User: What surface does this minibinder cover on its target, a helix-turn-helix protein from Stappiaceae?

Target, possibly one domain of the protein: MMRLDREKLGEALLREREKRGLNMRAVHALTGISIATISRAERAHPDIYASAETVLILCKLYRLDPLRFVQDVSREYTHETSRMEALADG

Starting binder, 94 residues: SEEERRKRRIRRQYGAFLEFLENEKKQNSEKYSASTFDALKKGFLKMLKAVLSGSITRSTLDKFVDSGLELLTNPDSSDEAILALVRKARKLLQ

Predicted complex (target, then binder):
Amino acid sequence: MMRLDREKLGEALLREREKRGLNMRAVHALTGISIATISRAERAHPDIYASAETVLILCKLYRLDPLRFVQDVSREYTHETSRMEALADG
Amino acid sequence: SEEERRKRRIRRQYGAFLEFLENEKKQNSEKYSASTFDALKKGFLKMLKAVLSGSITRSTLDKFVDSGLELLTNPDSSDEAILALVRKARKLLQ
Repeated sequence: MMRLDREKLGEALLREREKRGLNMRAVHALTGISIATISRAERAHPDIYASAETVLILCKLYRLDPLRFVQDVSREYTHETSRMEALADG
Repeated sequence: SEEERRKRRIRRQYGAFLEFLENEKKQNSEKYSASTFDALKKGFLKMLKAVLSGSITRSTLDKFVDSGLELLTNPDSSDEAILALVRKARKLLQ
């Protein structure tokens, strides 16, 4: 199962904005995304999640690959399965 | 330590709101008094301190920041609305 790592994403969004010397009003002007939404995304708000559209637009603005923030639960399961298969062969 | 890394992340994440307030004070001096911005900033900093000490939850601070941003970006908002938010924060910290 795949999930968005919203803490890692929020940290990256904040760092990219700061690196570029942009305040939240500037990002709003560039993207149309509300200042409240930009702030919530950067804070990894526990209750109000950024939409896929918001994430994609901000990542495009900052030249971030949004797939870097997707957690692959199947990868953890596959690693565990491979370890079990190695034990069975030995 | 993990707790020190958490505190640094929180200070950085919520520091963005402080920077926003300072910029708004400069750009909206005709709409809101300087004392209103100062009260909002003071309330925010007290709540941030309380989050860092563990006496209130991060979610409580998020609600304050959300409300502050909604008020500051709403064309119909007022000094009175902002000061009401500050009074609510003061009450929560009692």

Model: It covers a largely helical surface, rich in charge. Binder helix 1 lies across the target's L14, M24 and R25, while helix 3 runs from the target's I35 and A36 past R40 and R43 to the loop bearing H45. All structures and outcomes here are computed predictions, untested by experiment.

User: What happens with D66W, in binder helix 3?

Model: The mutant ranks far worse. D66 forms a salt bridge with target R43, hydrogen-bonds to H45 and rests against R40. With tryptophan, the binder has no reliable placement, probably because a bulky neutral ring suits this basic site poorly.

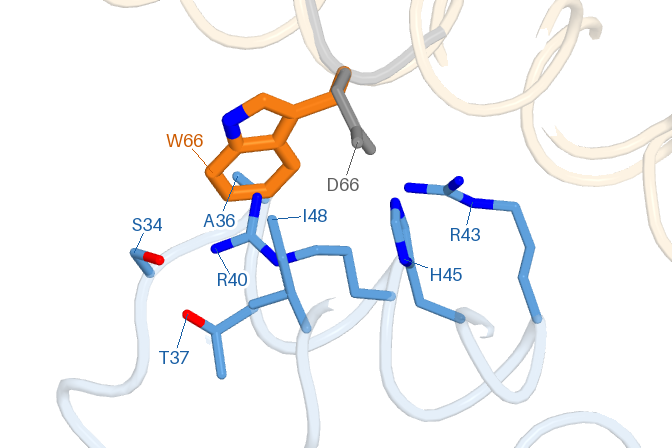
D66W overlaid on the earlier pose near target R40, R43 and H45, with the old side chain gray, the new one orange and target residues blue. The close-ups each come from a single predicted structure, whose polar contacts are dashed; only those that persist from model to model count as bonds in the text.

User: And V65L, next door?

Model: Predicted binding is reduced. Leucine meets target R43 as valine does, but binder D66 and L69 lose their packing against target R40 and A36. The longer side chain may nudge helix 3 aside, outweighing a new salt bridge from binder R9 to target E11.

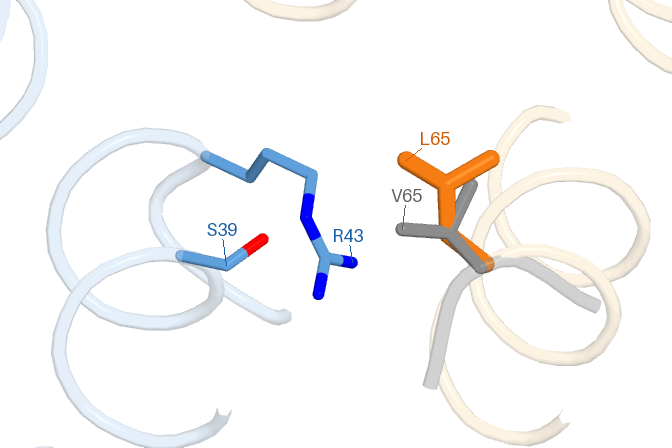
V65L beside target S39 and R43.

User: What about reversing a charge in helix 3 with R58D?

Model: That is a predicted loss. Arginine pairs with target E7 and hydrogen-bonds to the backbone of R43, whereas aspartate finds no lasting partner, presumably being too short and oppositely charged. Binder Q13 gains a hydrogen bond to the backbone of target E42, but binder L69 leaves target A36.

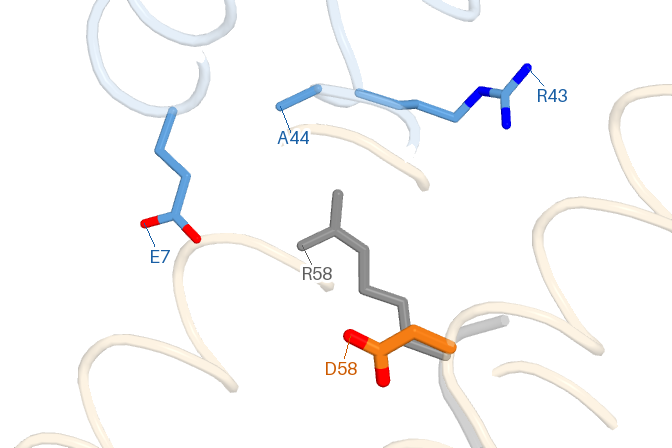
R58D with target E7, R43 and A44.

User: How does F20I, in helix 1, fare?

Model: The modelled interface deteriorates sharply. Both side chains sit against target M24 and I35, but binder D66 and T73 stop packing against target R40 and I35. A flat ring may seat the whole binder in a way that branched isoleucine cannot.

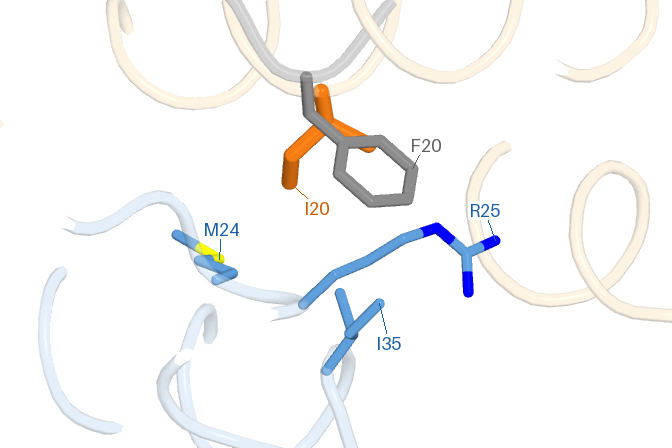
F20I near target M24, R25 and I35.

User: What does Q13D do in the same helix?

Model: It ranks worse. Glutamine only grazes target E7, L14, E42 and R43, and aspartate grazes just the last two. These contacts do not explain the loss, though an acid near target E7 and E42 could be unfavorable.

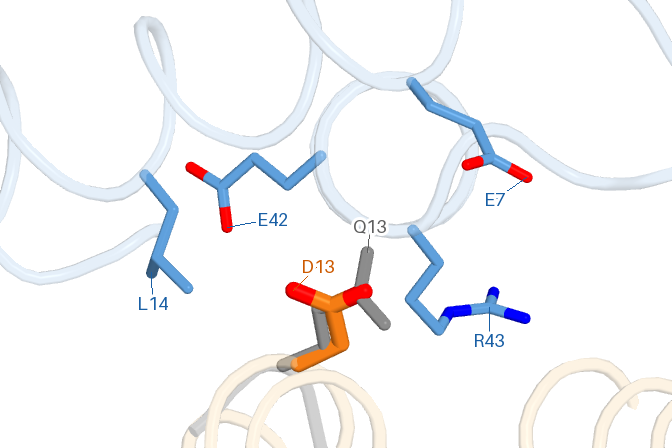
Q13D among target E7, L14, E42 and R43.

User: Suppose R12D, D62Q, V65Y and E70M come together?

Model: They are predicted to destabilize the complex severely, leaving its arrangement uncertain. In the starting binder, R12 on helix 1 touches target L14. On helix 3, D62 pairs with target R43, V65 leans on that same arginine, and E70 skims target R40. Removing acids and adding bulk around those arginines may be costly, but no single swap can be blamed.

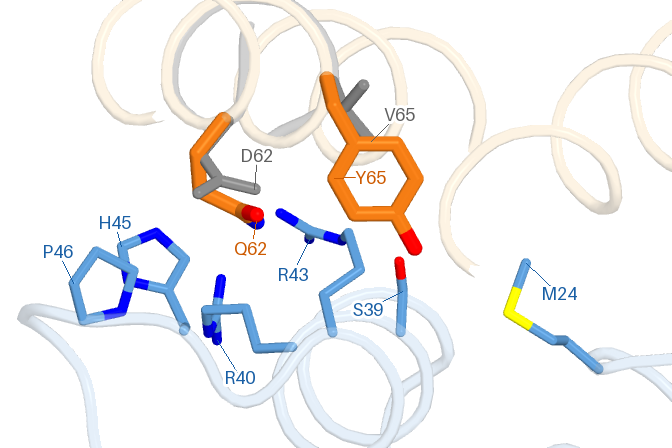
V65Y and D62Q overlaid on the earlier pose near target R40, R43 and H45.

User: How about F20Y?

Model: Predicted binding is essentially unchanged, so the starting design remains the current lead. Tyrosine covers target M24 and I35 as phenylalanine does. Set beside the isoleucine mutant, this suggests that the aromatic ring matters and the hydroxyl adds little.

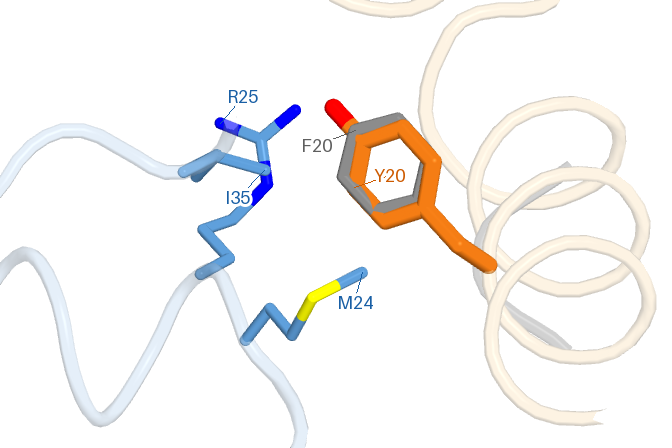
F20Y beside target M24, R25 and I35.

User: And R12W, in helix 1?

Model: This mutant ranks better and becomes the current lead. Arginine touches target L14 but lies near the like charge of R15. Tryptophan spreads over target E11, L14, R15 and E18 and hydrogen-bonds to E18, so broader packing and less repulsion plausibly help. Binder R9 also gains a salt bridge to target E11, and binder Q13 a hydrogen bond to the backbone of target E42.

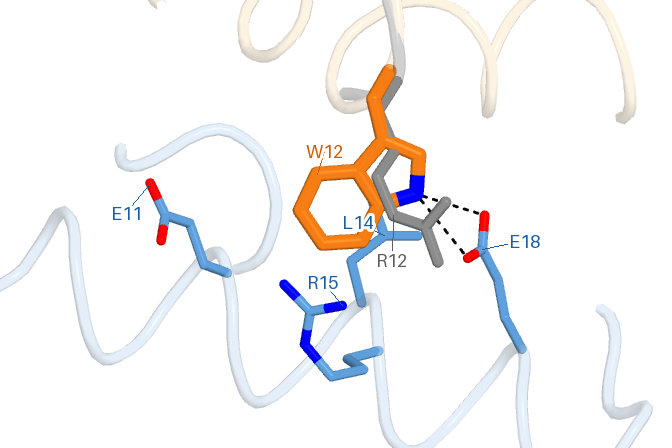
R12W with target E11, L14, R15 and E18.

User: What comes of adding I10L, Y14F, V51A and E70I?

Model: A large predicted loss, with no dependable binding position. Beforehand, binder Y14 rests on target R43 and binder E70 brushes target A36 and R40, while I10 in helix 1 and V51 in helix 2 make no consistent target contact. The binder's own packing might suffer, but the effects cannot be separated.

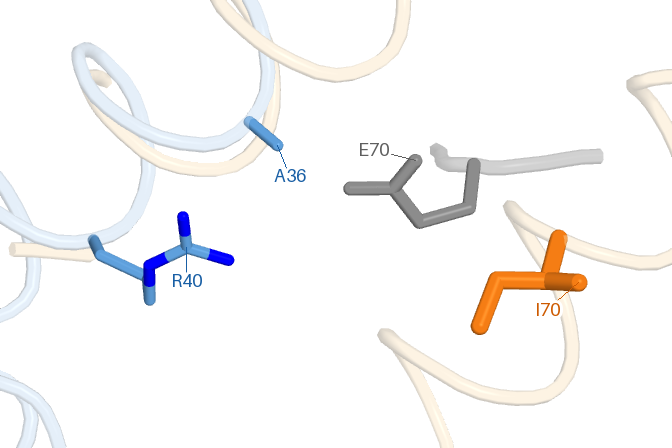
E70I overlaid on the earlier pose beside target A36 and R40.

User: What about A16P, within helix 1?

Model: The modelled interface improves, and A16P joins R12W in the current lead. Alanine only skims target L14, R17, M24 and E42, whereas proline settles against L14. Binder R9 gains a salt bridge to target E7, while binder Q13 loses its bond to target E42 and binder E19 no longer sits near the like charge of target E18. Proline usually strains a helix, but its fit here may repay that cost.

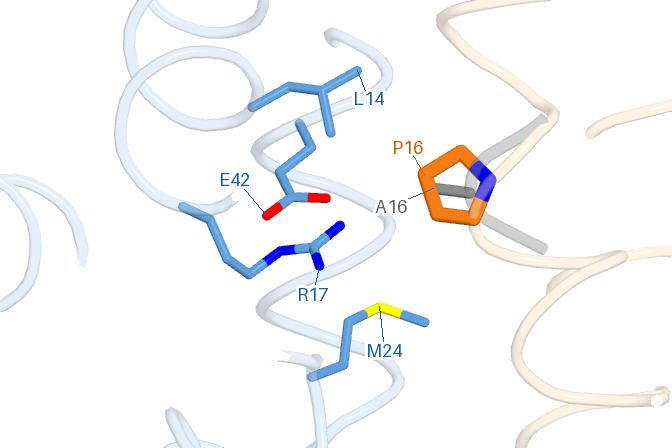
A16P among target L14, R17, M24 and E42.

User: How does N23Q, further along that helix, compare?

Model: It ranks about level and is not kept. The binder's asparagine scarcely reaches the target's own N23, while the longer glutamine touches it and forms a hydrogen bond. That bond may merely replace one to water.

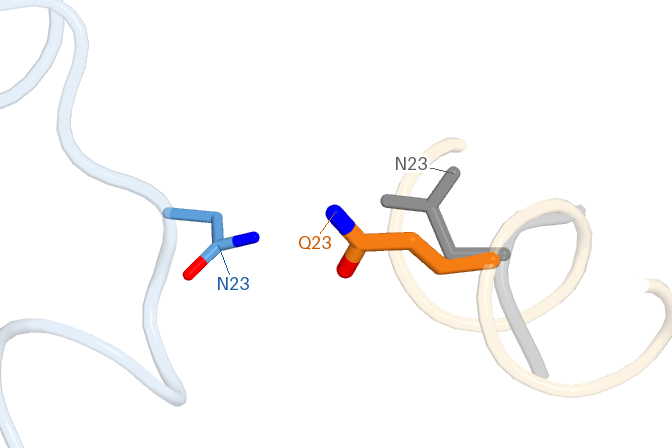
Binder swap N23Q beside target N23.

User: And N28R, in the loop after helix 1?

Model: Predicted binding holds steady, and the current lead stays. Neither side chain keeps a contact with the target, which fits the result.

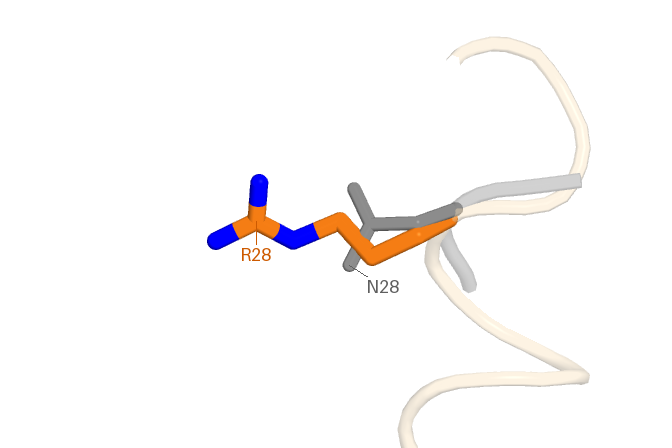
N28R, with no target residue close enough to draw.

User: What if R9W, S59Y, D62V and L72Q are combined?

Model: Predicted binding is greatly reduced, and the binder cannot be placed with confidence. In the current lead, R9 pairs with target E7 and E11. On helix 3, S59 hydrogen-bonds to target D47, D62 pairs with target R43, and L72 grazes target R25. Losing salt bridges on both helices is a plausible cause, though no swap is isolated.

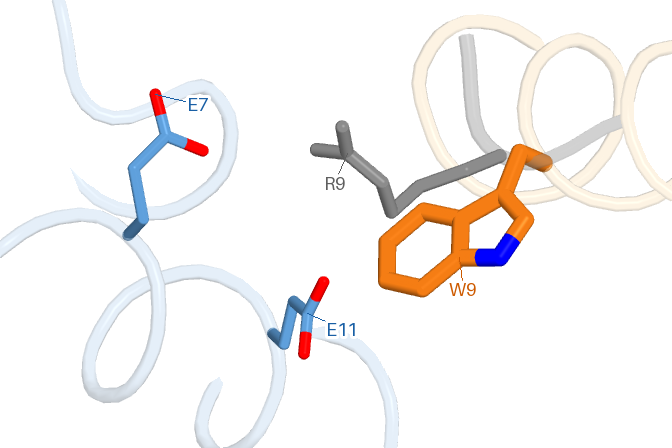
R9W overlaid on the earlier pose near target E7 and E11.

User: What if W12R, Y14F, N23Q and N28R are combined?

Model: Together they give a predicted gain, and all four enter the current lead. The restored R12 gives up tryptophan's broad packing but keeps target L14 and now forms salt bridges with E11 and E18, despite nearby R15. Binder F14 rests on target R43 as tyrosine does, Q23 hydrogen-bonds to target N23, and R28 approaches the like charge of target R25. Elsewhere, binder Q13 engages target R43, while binder R58 loses target E7.

No one swap earns the credit. N23Q and N28R are each neutral alone, and tryptophan outranks arginine in the starting design, so the surrounding sequence seems to matter.

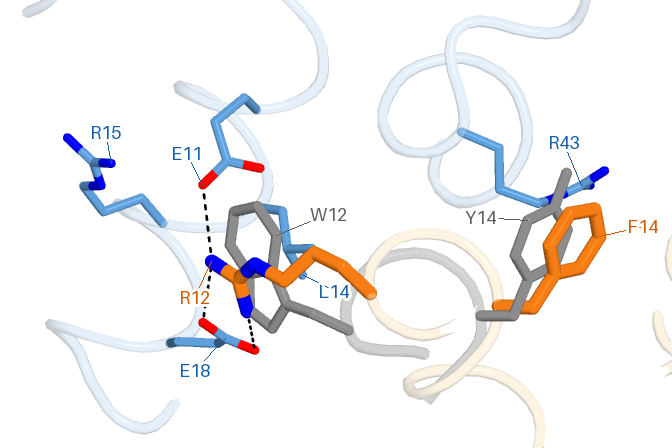
W12R and Y14F with target E11, L14, R15, E18 and R43.

User: What does T73S do in helix 3?

Model: The ranking hardly moves, so threonine stays. Serine still meets target I35, suggesting that the methyl group is dispensable. Neighboring binder residues gain contacts with target R25 and I35, while binder S59 loses its bond to target D47.

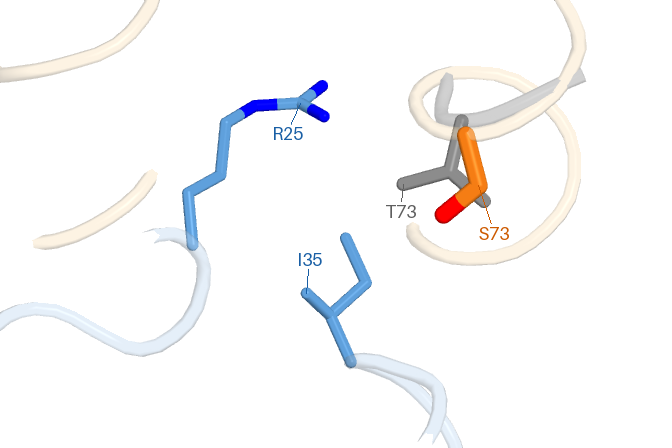
T73S near target R25 and I35.

User: And Q23E, in helix 1?

Model: Predicted binding is about the same, and glutamine is retained. Glutamate gives up the hydrogen bond to target N23 and only brushes it, again suggesting that this bond is worth little.

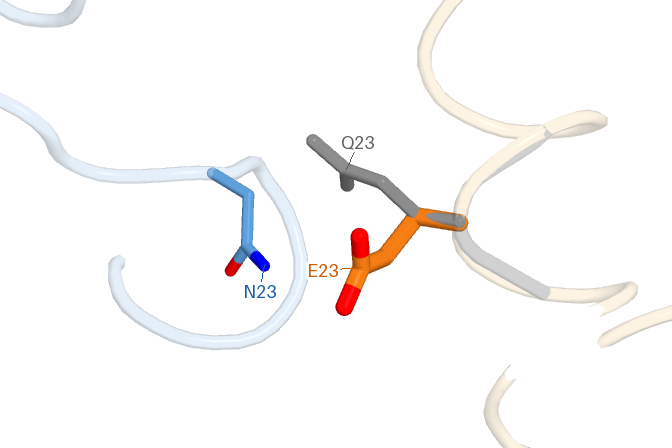
Binder swap Q23E beside target N23.

User: Which design comes out best overall?

Model: The one carrying Y14F, A16P, N23Q and N28R, with arginine back at position 12. It ranks far better than the start, and its interface is predicted with confidence.

Its sequence: SEEERRKRRIRRQFGPFLEFLEQEKKQRSEKYSASTFDALKKGFLKMLKAVLSGSITRSTLDKFVDSGLELLTNPDSSDEAILALVRKARKLLQ

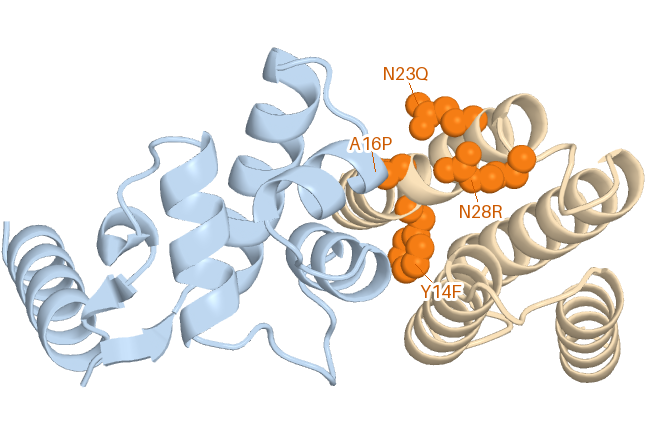
The whole final complex, with the target pale blue, the binder pale orange and side chains that differ from the start as orange spheres.

User: So what does this target want from a binder?

Model: On binder helix 3, the predictions favor acids at 62 and 66 facing target R40, R43 and H45, although only 66 is probed alone. They also favor compact valine at 65 and arginine over aspartate at 58.

On helix 1, they favor an aromatic ring at 20 over target M24 and I35, and proline at 16 against target L14. Position 12 appears best served by a side chain that reaches target E11 and E18, whether tryptophan or, in the final setting, arginine. Binder positions 23, 28 and 73 tolerate the single swaps tried.

The predictions argue against added bulk at binder 65 or 66, isoleucine at 20, aspartate at 13, and combinations that strip away the salt bridges to the target's charged patches.